Nanobody variants against a DUF3892 domain-containing protein from Alkalibacterium

Target, the DUF3892 domain-containing protein: MLLYATKIKMYPGCTDSLRCQDIESICLEGSNNKTYHLRETVHALLKYNPKTVAVKNEEKFFLEAATSPTGNPYVRTENHSKKSDPLLSLPRL

Starting nanobody: QLQLVESGGGLVQAGGSMRLSCAASRNVFYFGVGWHRQAPGKQRELVAKILLDLQDTADSVKGRFTISRDNTKNTVYLQMNSLKVEDTAVYYCAATRLNDEEGYWGQGTQVTVSS

Computed backbone of the complex, before any changes:
Amino acid sequence: MLLYATKIKMYPGCTDSLRCQDIESICLEGSNNKTYHLRETVHALLKYNPKTVAVKNEEKFFLEAATSPTGNPYVRTENHSKKSDPLLSLPRL
Amino acid sequence: QLQLVESGGGLVQAGGSMRLSCAASRNVFYFGVGWHRQAPGKQRELVAKILLDLQDTADSVKGRFTISRDNTKNTVYLQMNSLKVEDTAVYYCAATRLNDEEGYWGQGTQVTVSS
Repeated sequence: MLLYATKIKMYPGCTDSLRCQDIESICLEGSNNKTYHLRETVHALLKYNPKTVAVKNEEKFFLEAATSPTGNPYVRTENHSKKSDPLLSLPRL
Repeated sequence: QLQLVESGGGLVQAGGSMRLSCAASRNVFYFGVGWHRQAPGKQRELVAKILLDLQDTADSVKGRFTISRDNTKNTVYLQMNSLKVEDTAVYYCAATRLNDEEGYWGQGTQVTVSS
């Protein structure tokens, strides 16, 4: 079963950010519905279930769990540079 | 090392309601948890599944069955309404990781719908 990230919500004050660390929550889409999940929830999902979430229009771009330099959990695309991360190109709430 | 125990099955008249419970021995929030059923002489079929709060139900039971969970109790529920004789089956709870084909299965609970 593969889930798709379809939208992102940034932290307040970060709506134009180009940093995955500033993503507060991610909209995940399944078969019939879609819901927003906090980055901590998606981080934990990916730690236990790697390669299960992809960017909506790029099925080969899987998300991965990451940790900021200050130890905070966040989510990013595997094997992508910070400037070109497909996750940051999703529609923002 | 994950154990699943189904409960709540039994005999019910057509048109009635019943709730099945699947108790997990540990947290299954990050598993895909599904209810399957097998009627006599038929293949086992997926009835409903839940992951996080994303839910899906089979077309044959859509609008009548609802899957839900209580993460504080590590329990997944199947609410069955407007039951029909054709819903008679053994109902199994199963938990799998999304990228695993092999999963953990309960022993099953019998649901019998009488006319």

The site on the target comprised helix residues Thr41, Ala44, Leu45 and Tyr48, strand residues Leu3, Leu28, Glu29, Lys34, Thr35 and His37, and loop residues Met1, Gly30 to Asn33, Asn49 and Pro50. Numbering is sequential along each chain and follows no antibody scheme. All structures and effects were computed rather than measured, with each outcome resting on a model's rating of the predicted interface. Each step mutated the template, meaning the best nanobody up to that point.

Step 1 changed glycine 32 to aspartate and leucine 54 to valine, and the variant ranked far higher. The starting nanobody could not be placed reliably on the target. Now Asp32 in CDR1 hydrogen-bonded to the backbone of target Met1, while Val54 in CDR2 lay against target Met1, Leu3, Leu28, Gly30 and Thr35. Neither mutation could be credited alone, and both entered the template.

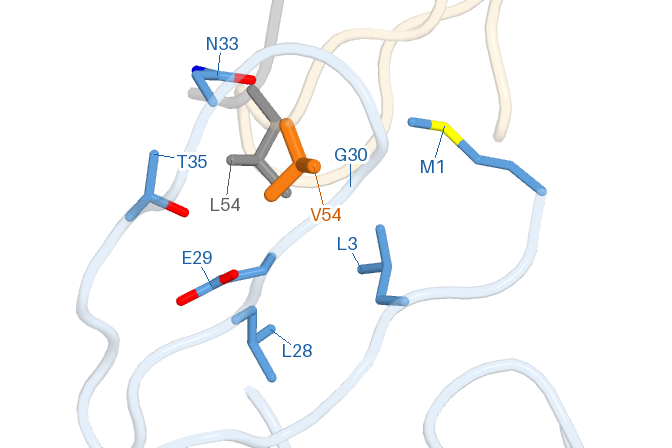
Leucine 54 to valine near target Leu3, Leu28 and Thr35, with the old side chain gray, the new one orange and target residues blue. Only one of the repeated predictions is pictured each time, with dashes for its possible hydrogen bonds; a bond that most other predictions lack is treated as absent in the text.

Step 2, tyrosine 30 to glycine with valine 54 to isoleucine, had a large negative predicted effect. Tyr30 had covered target Thr41, Ala44 and Leu45, and the variant had no dependable binding mode. Stripping the ring from this helix was a plausible cause, although isoleucine may also have fitted poorly in valine's place.

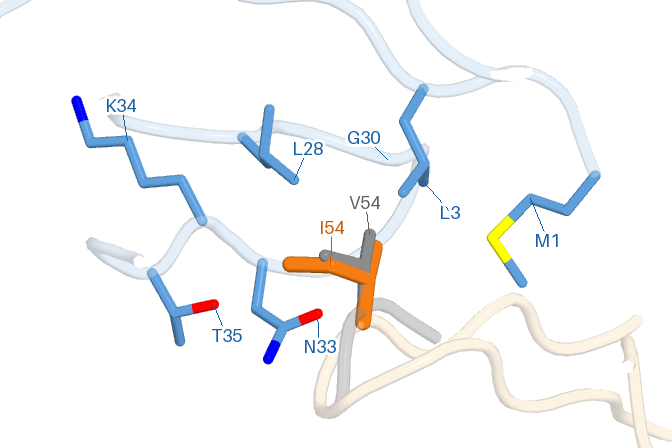
Valine 54 to isoleucine beside target Leu3, Leu28 and Thr35.

In step 3, leucine 51 to aspartate and valine 54 to glutamate made the modelled interaction much weaker. Leu51 had contacted target Leu3 and Leu45, and Val54 the patch around target Leu28. The nanobody's placement became uncertain, probably because burying carboxylates against these nonpolar surfaces is costly.

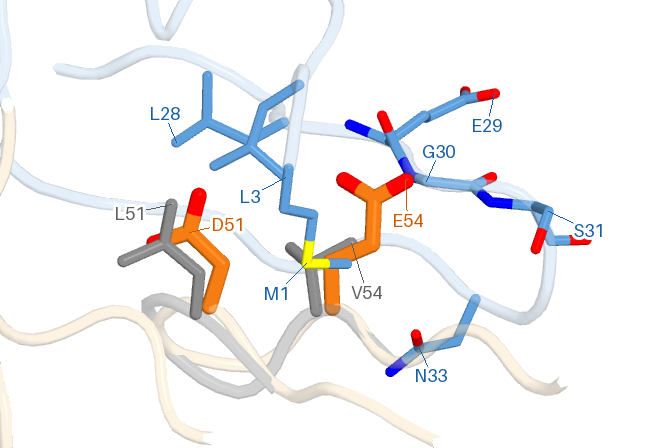
Leucine 51 to aspartate and valine 54 to glutamate, overlaid on the template pose near target Met1, Leu3 and Leu28.

Step 4 changed phenylalanine 29 to glutamine and aspartate 56 to glutamine, and ranked lower. Phe29 had rested on target Thr41, while Asp56 had touched target Met1 and hydrogen-bonded to target Ser31. Both glutamines only grazed the surface. New contacts elsewhere, including one from nanobody Gln55 to target Asn32, apparently did not compensate.

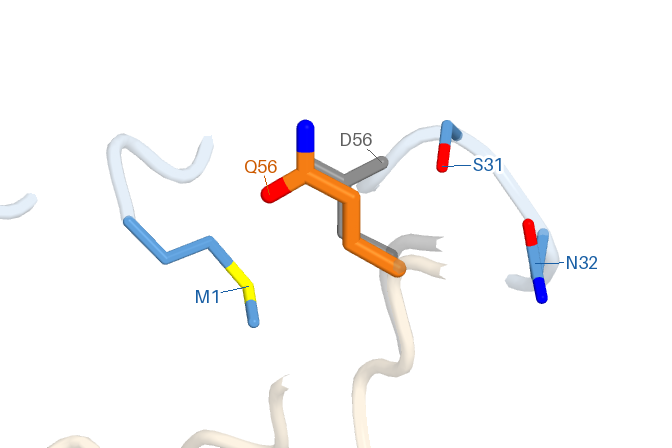
Aspartate 56 to glutamine beside target Met1, Ser31 and Asn32.

Step 5, phenylalanine 29 to asparagine with aspartate 56 to leucine, was expected to reduce affinity. No reliable arrangement emerged. Leucine cannot form a side-chain hydrogen bond to target Ser31, and asparagine offers target Thr41 less surface than a ring does, so either loss may have mattered.

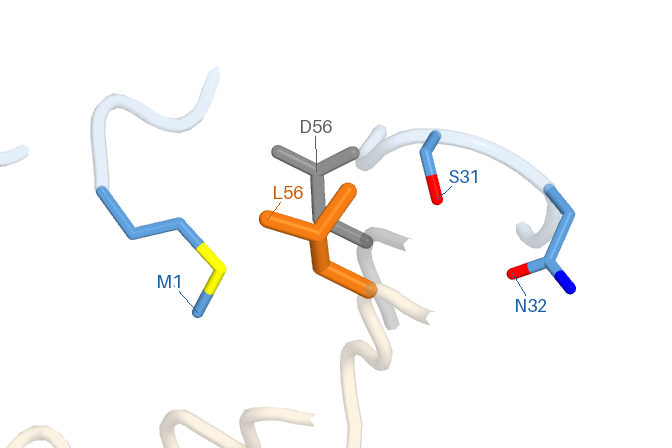
Aspartate 56 to leucine near target Met1, Ser31 and Asn32.

With aspartate 32 to arginine and threonine 57 to arginine, the step 6 variant was predicted to bind far more weakly. The original residues had hydrogen-bonded to the target's Met1 backbone and Asn32, respectively. Two long, positive side chains probably could not reproduce these short links, and the model found no convincing complex.

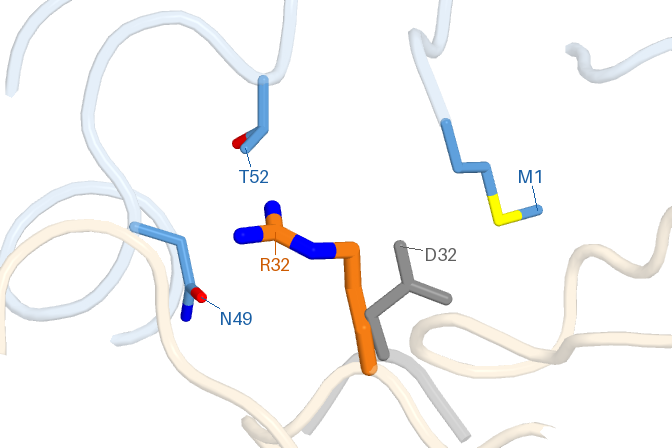
Aspartate 32 to arginine with target Met1, Asn49 and Thr52.

Step 7 combined isoleucine 50 to methionine with leucine 51 to phenylalanine and ranked far lower. Ile50 had only brushed target Met1, whereas Leu51 had fitted against target Leu3 and Leu45. Crowding by the rigid ring was therefore a reasonable suspicion, but the variant's geometry was too uncertain to confirm it.

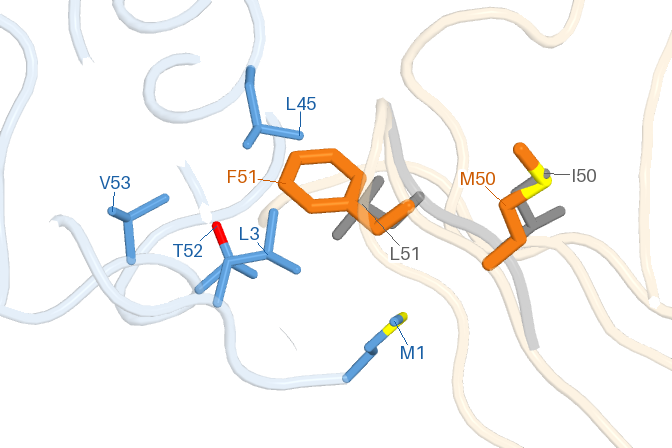
Isoleucine 50 to methionine and leucine 51 to phenylalanine, overlaid on the template pose near target Met1, Leu3 and Leu45.

Step 8 changed aspartate 53 to leucine and valine 54 to arginine, greatly weakening the modelled interaction. The Asp53 backbone had bonded to target Asn33, and Val54 had occupied a largely nonpolar patch that seemed ill suited to a bulky, charged group. The variant lacked a well-defined position, and the step 1 template was kept.

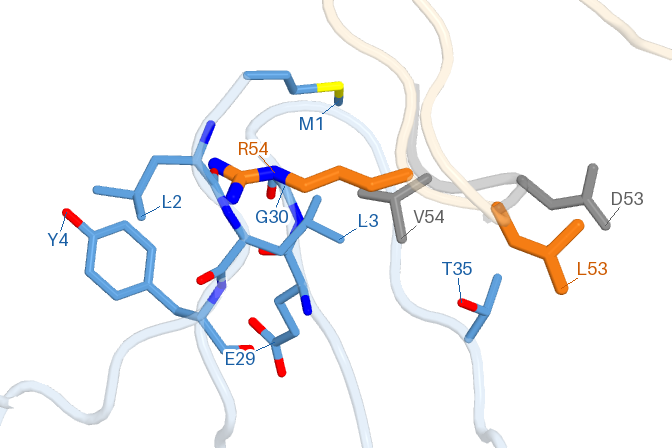
Aspartate 53 to leucine and valine 54 to arginine, overlaid on the template pose near target Leu3, Glu29 and Thr35.

Step 9, glutamine 55 to threonine, was expected to enhance affinity. Gln55 had leaned on target Asn33 and used its backbone to bond with target Asn32 and Asn33. Threonine kept those backbone bonds and added side-chain hydrogen bonds to both asparagines. A hydroxyl close to the main chain appeared to suit this polar loop, and Thr55 joined the template.

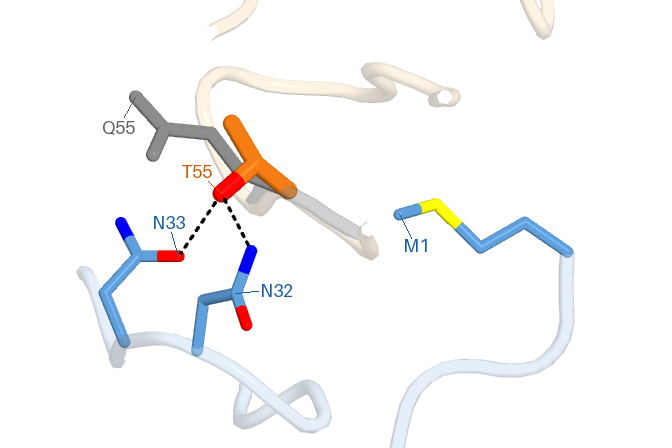
Glutamine 55 to threonine beside target Asn32 and Asn33.

For step 10, tyrosine 30 to phenylalanine with asparagine 99 to proline, the predicted effect was negative. Phe30 retained the helix contacts but lost the backbone hydrogen bond to target Asn49. In CDR3, Pro99 exchanged a bond to the backbone of target Tyr48 for contact with target Thr52. Nanobody Leu51, Val54 and Arg97 also lost some packing, suggesting a wider shift.

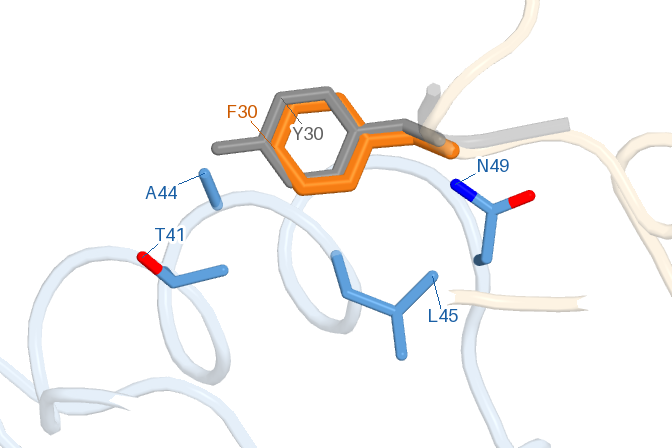
Tyrosine 30 to phenylalanine with target Thr41, Ala44, Leu45 and Asn49.

Step 11 changed leucine 52 to tyrosine, and the variant was predicted to bind much more weakly. Leu52 had nestled against target His37, Thr41 and Leu45, with its backbone bonded to target Thr35 and His37. This mutation alone left no reliable complex, suggesting that the space between strand and helix could not accept a large phenol ring.

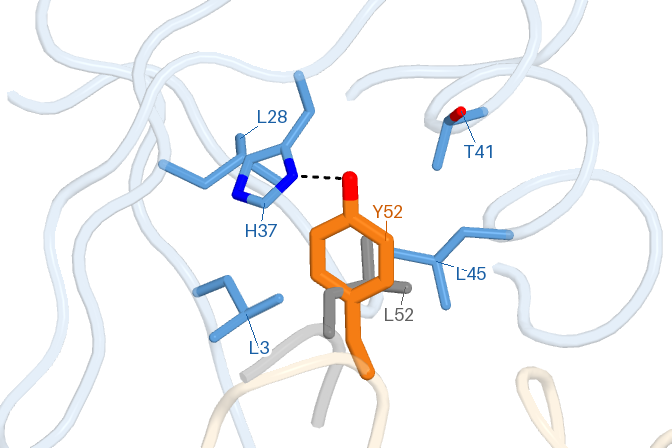
Leucine 52 to tyrosine among target His37, Thr41 and Leu45.

Leucine 51 to phenylalanine and asparagine 99 to serine, in step 12, ranked far lower. The packing on target Leu3 and Leu45 and the bond to the target's Tyr48 backbone gave way to an uncertain placement. The resemblance to step 7 cast suspicion on Phe51, without excluding a cost from the shorter serine.

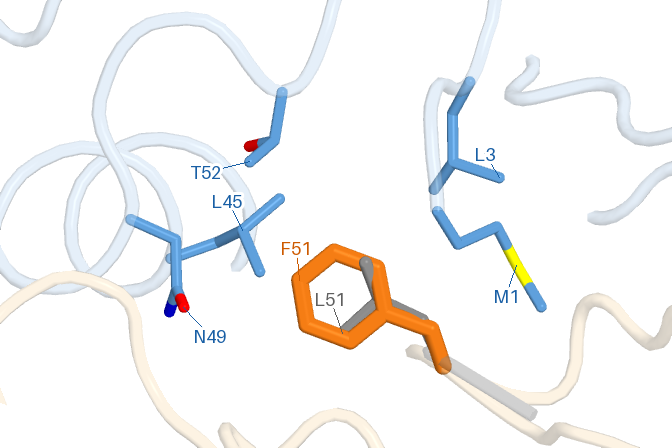
Leucine 51 to phenylalanine near target Leu3, Leu45 and Asn49.

Step 13 changed valine 54 to leucine and arginine 97 to leucine, and the variant was predicted to bind more tightly. Leu54, the starting residue, kept valine's contacts with target Leu3 and Leu28 and reached target Glu29, Asn33 and Lys34 in place of Thr35. Leu97 touched target Tyr48 but, unlike arginine, not Asn49. Among other shifts, nanobody Tyr30 gained contact with target Tyr48, while Leu52 lost its backbone bond to target Thr35. Leucine may have filled the patch at position 54 better, but the mutations were not separated. Both were carried forward.

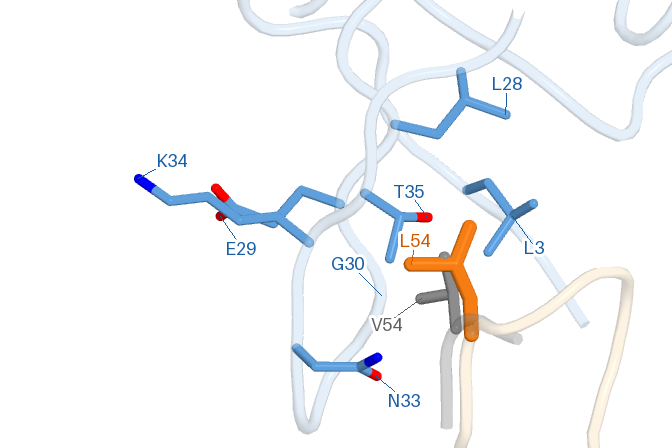
Valine 54 to leucine among target Leu3, Leu28, Glu29, Asn33 and Lys34.

In step 14, tyrosine 30 to valine and leucine 54 to histidine had a strongly negative predicted effect. Val30 still met target Ala44 and Leu45 but no longer reached Thr41 or Tyr48. His54 formed hydrogen bonds to target Asn33, Thr35 and His37, yet nanobody Thr55 lost its bonds to target Asn32. The new polar contacts apparently could not offset these losses.

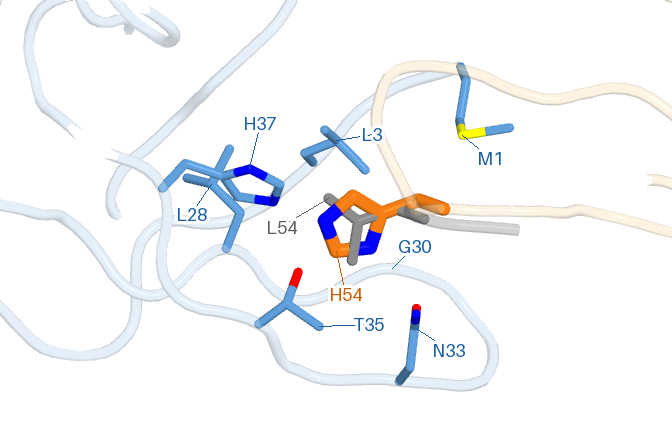
Leucine 54 to histidine near target Leu28, Asn33, Thr35 and His37.

Step 15, phenylalanine 29 to methionine with aspartate 53 to tyrosine, was expected to reduce affinity greatly. Met29 scarcely reached target Thr41, where phenylalanine had packed, and nanobody Tyr30 also lost that contact. Tyr53 preserved the backbone bond to target Asn33. These modest changes did not fully explain so large a drop.

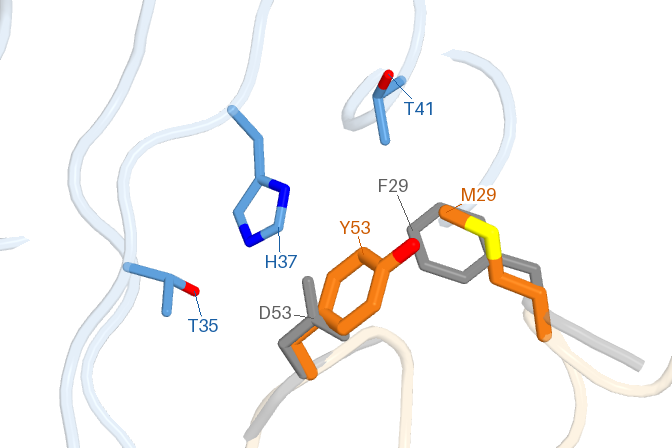
Phenylalanine 29 to methionine and aspartate 53 to tyrosine with target Thr35, His37 and Thr41.

After tyrosine 30 to glutamine and isoleucine 50 to methionine in step 16, the modelled interaction became far weaker. Gln30 kept its links to target Tyr48 and Asn49 but gave up target Thr41, Ala44 and Leu45. Position 50 remained marginal to the interface, so reduced coverage of the helix seemed the likelier cause.

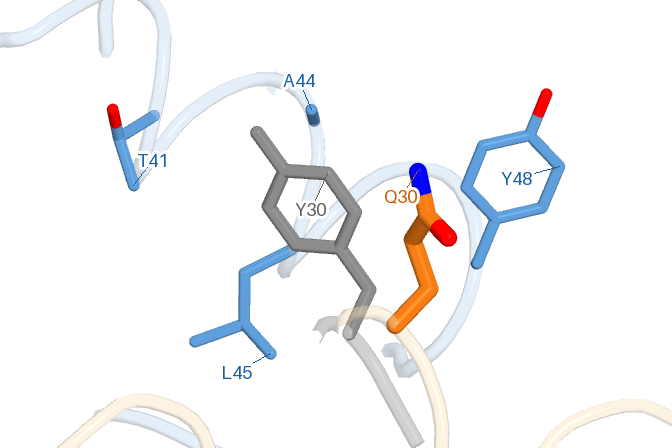
Tyrosine 30 to glutamine beside target Thr41, Ala44, Leu45 and Tyr48.

Step 17 paired leucine 51 to phenylalanine with leucine 97 to arginine and ranked far lower. Leu51 had contacted target Met1, Leu3 and Leu45, and Leu97 target Tyr48, but the variant could not be positioned with confidence. Earlier templates had accommodated Arg97, which again pointed to Phe51, although it was never tested alone.

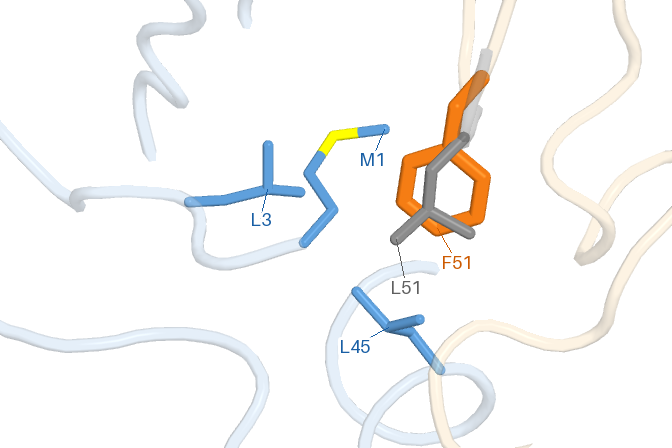
Leucine 51 to phenylalanine with target Met1, Leu3 and Leu45.

Step 18 changed aspartate 56 to threonine and leucine 98 to asparagine, and the modelled interaction grew stronger. Thr56 kept the hydrogen bond to target Ser31 and added packing against it. Asn98 preserved the backbone bond to target Asn49 without leucine's packing, and nanobody Leu97 lost contact with target Tyr48. A closer fit at position 56 may have helped, but the contacts did not clearly account for the gain. Both mutations were retained.

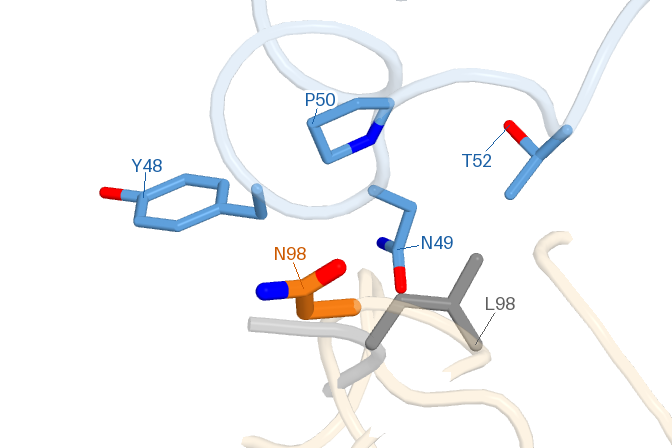
Leucine 98 to asparagine near target Tyr48, Asn49, Pro50 and Thr52.

The step 18 variant was the best overall, with a confidently predicted interface, and ranked far higher than the start. It differed from the start at Asp32, Thr55, Thr56, Leu97 and Asn98.

Final nanobody: QLQLVESGGGLVQAGGSMRLSCAASRNVFYFDVGWHRQAPGKQRELVAKILLDLTTTADSVKGRFTISRDNTKNTVYLQMNSLKVEDTAVYYCAATLNNDEEGYWGQGTQVTVSS

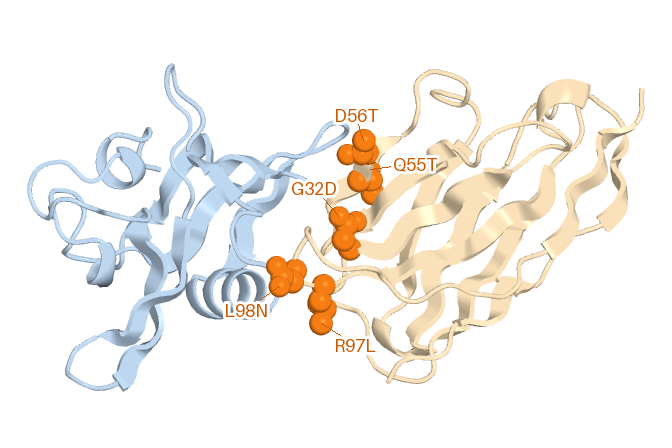
The final complex, with the target pale blue, the nanobody pale orange and side chains that differ from the start as orange spheres.

Overall, the predictions favored an interface centered on CDR2, with leucines at nanobody positions 51, 52 and 54 covering target Leu3, Leu28, His37, Thr41 and Leu45. Beside them, they favored short polar residues: Asp53 bonding to target Thr35 and His37, and threonines at 55 to 57 bonding to the target loop from Ser31 to Asn33. In CDR1, the preferred designs had Tyr30 across the target helix, Phe29 next to it and Asp32 at target Met1, while CDR3 supplied a backbone bond from position 98 to target Asn49. The predictions disfavored tyrosine at 52 and, on the evidence of paired mutations, phenylalanine at 51, charges at 51 or 54, arginines at 32 and 57, and nonaromatic residues at 29 or 30.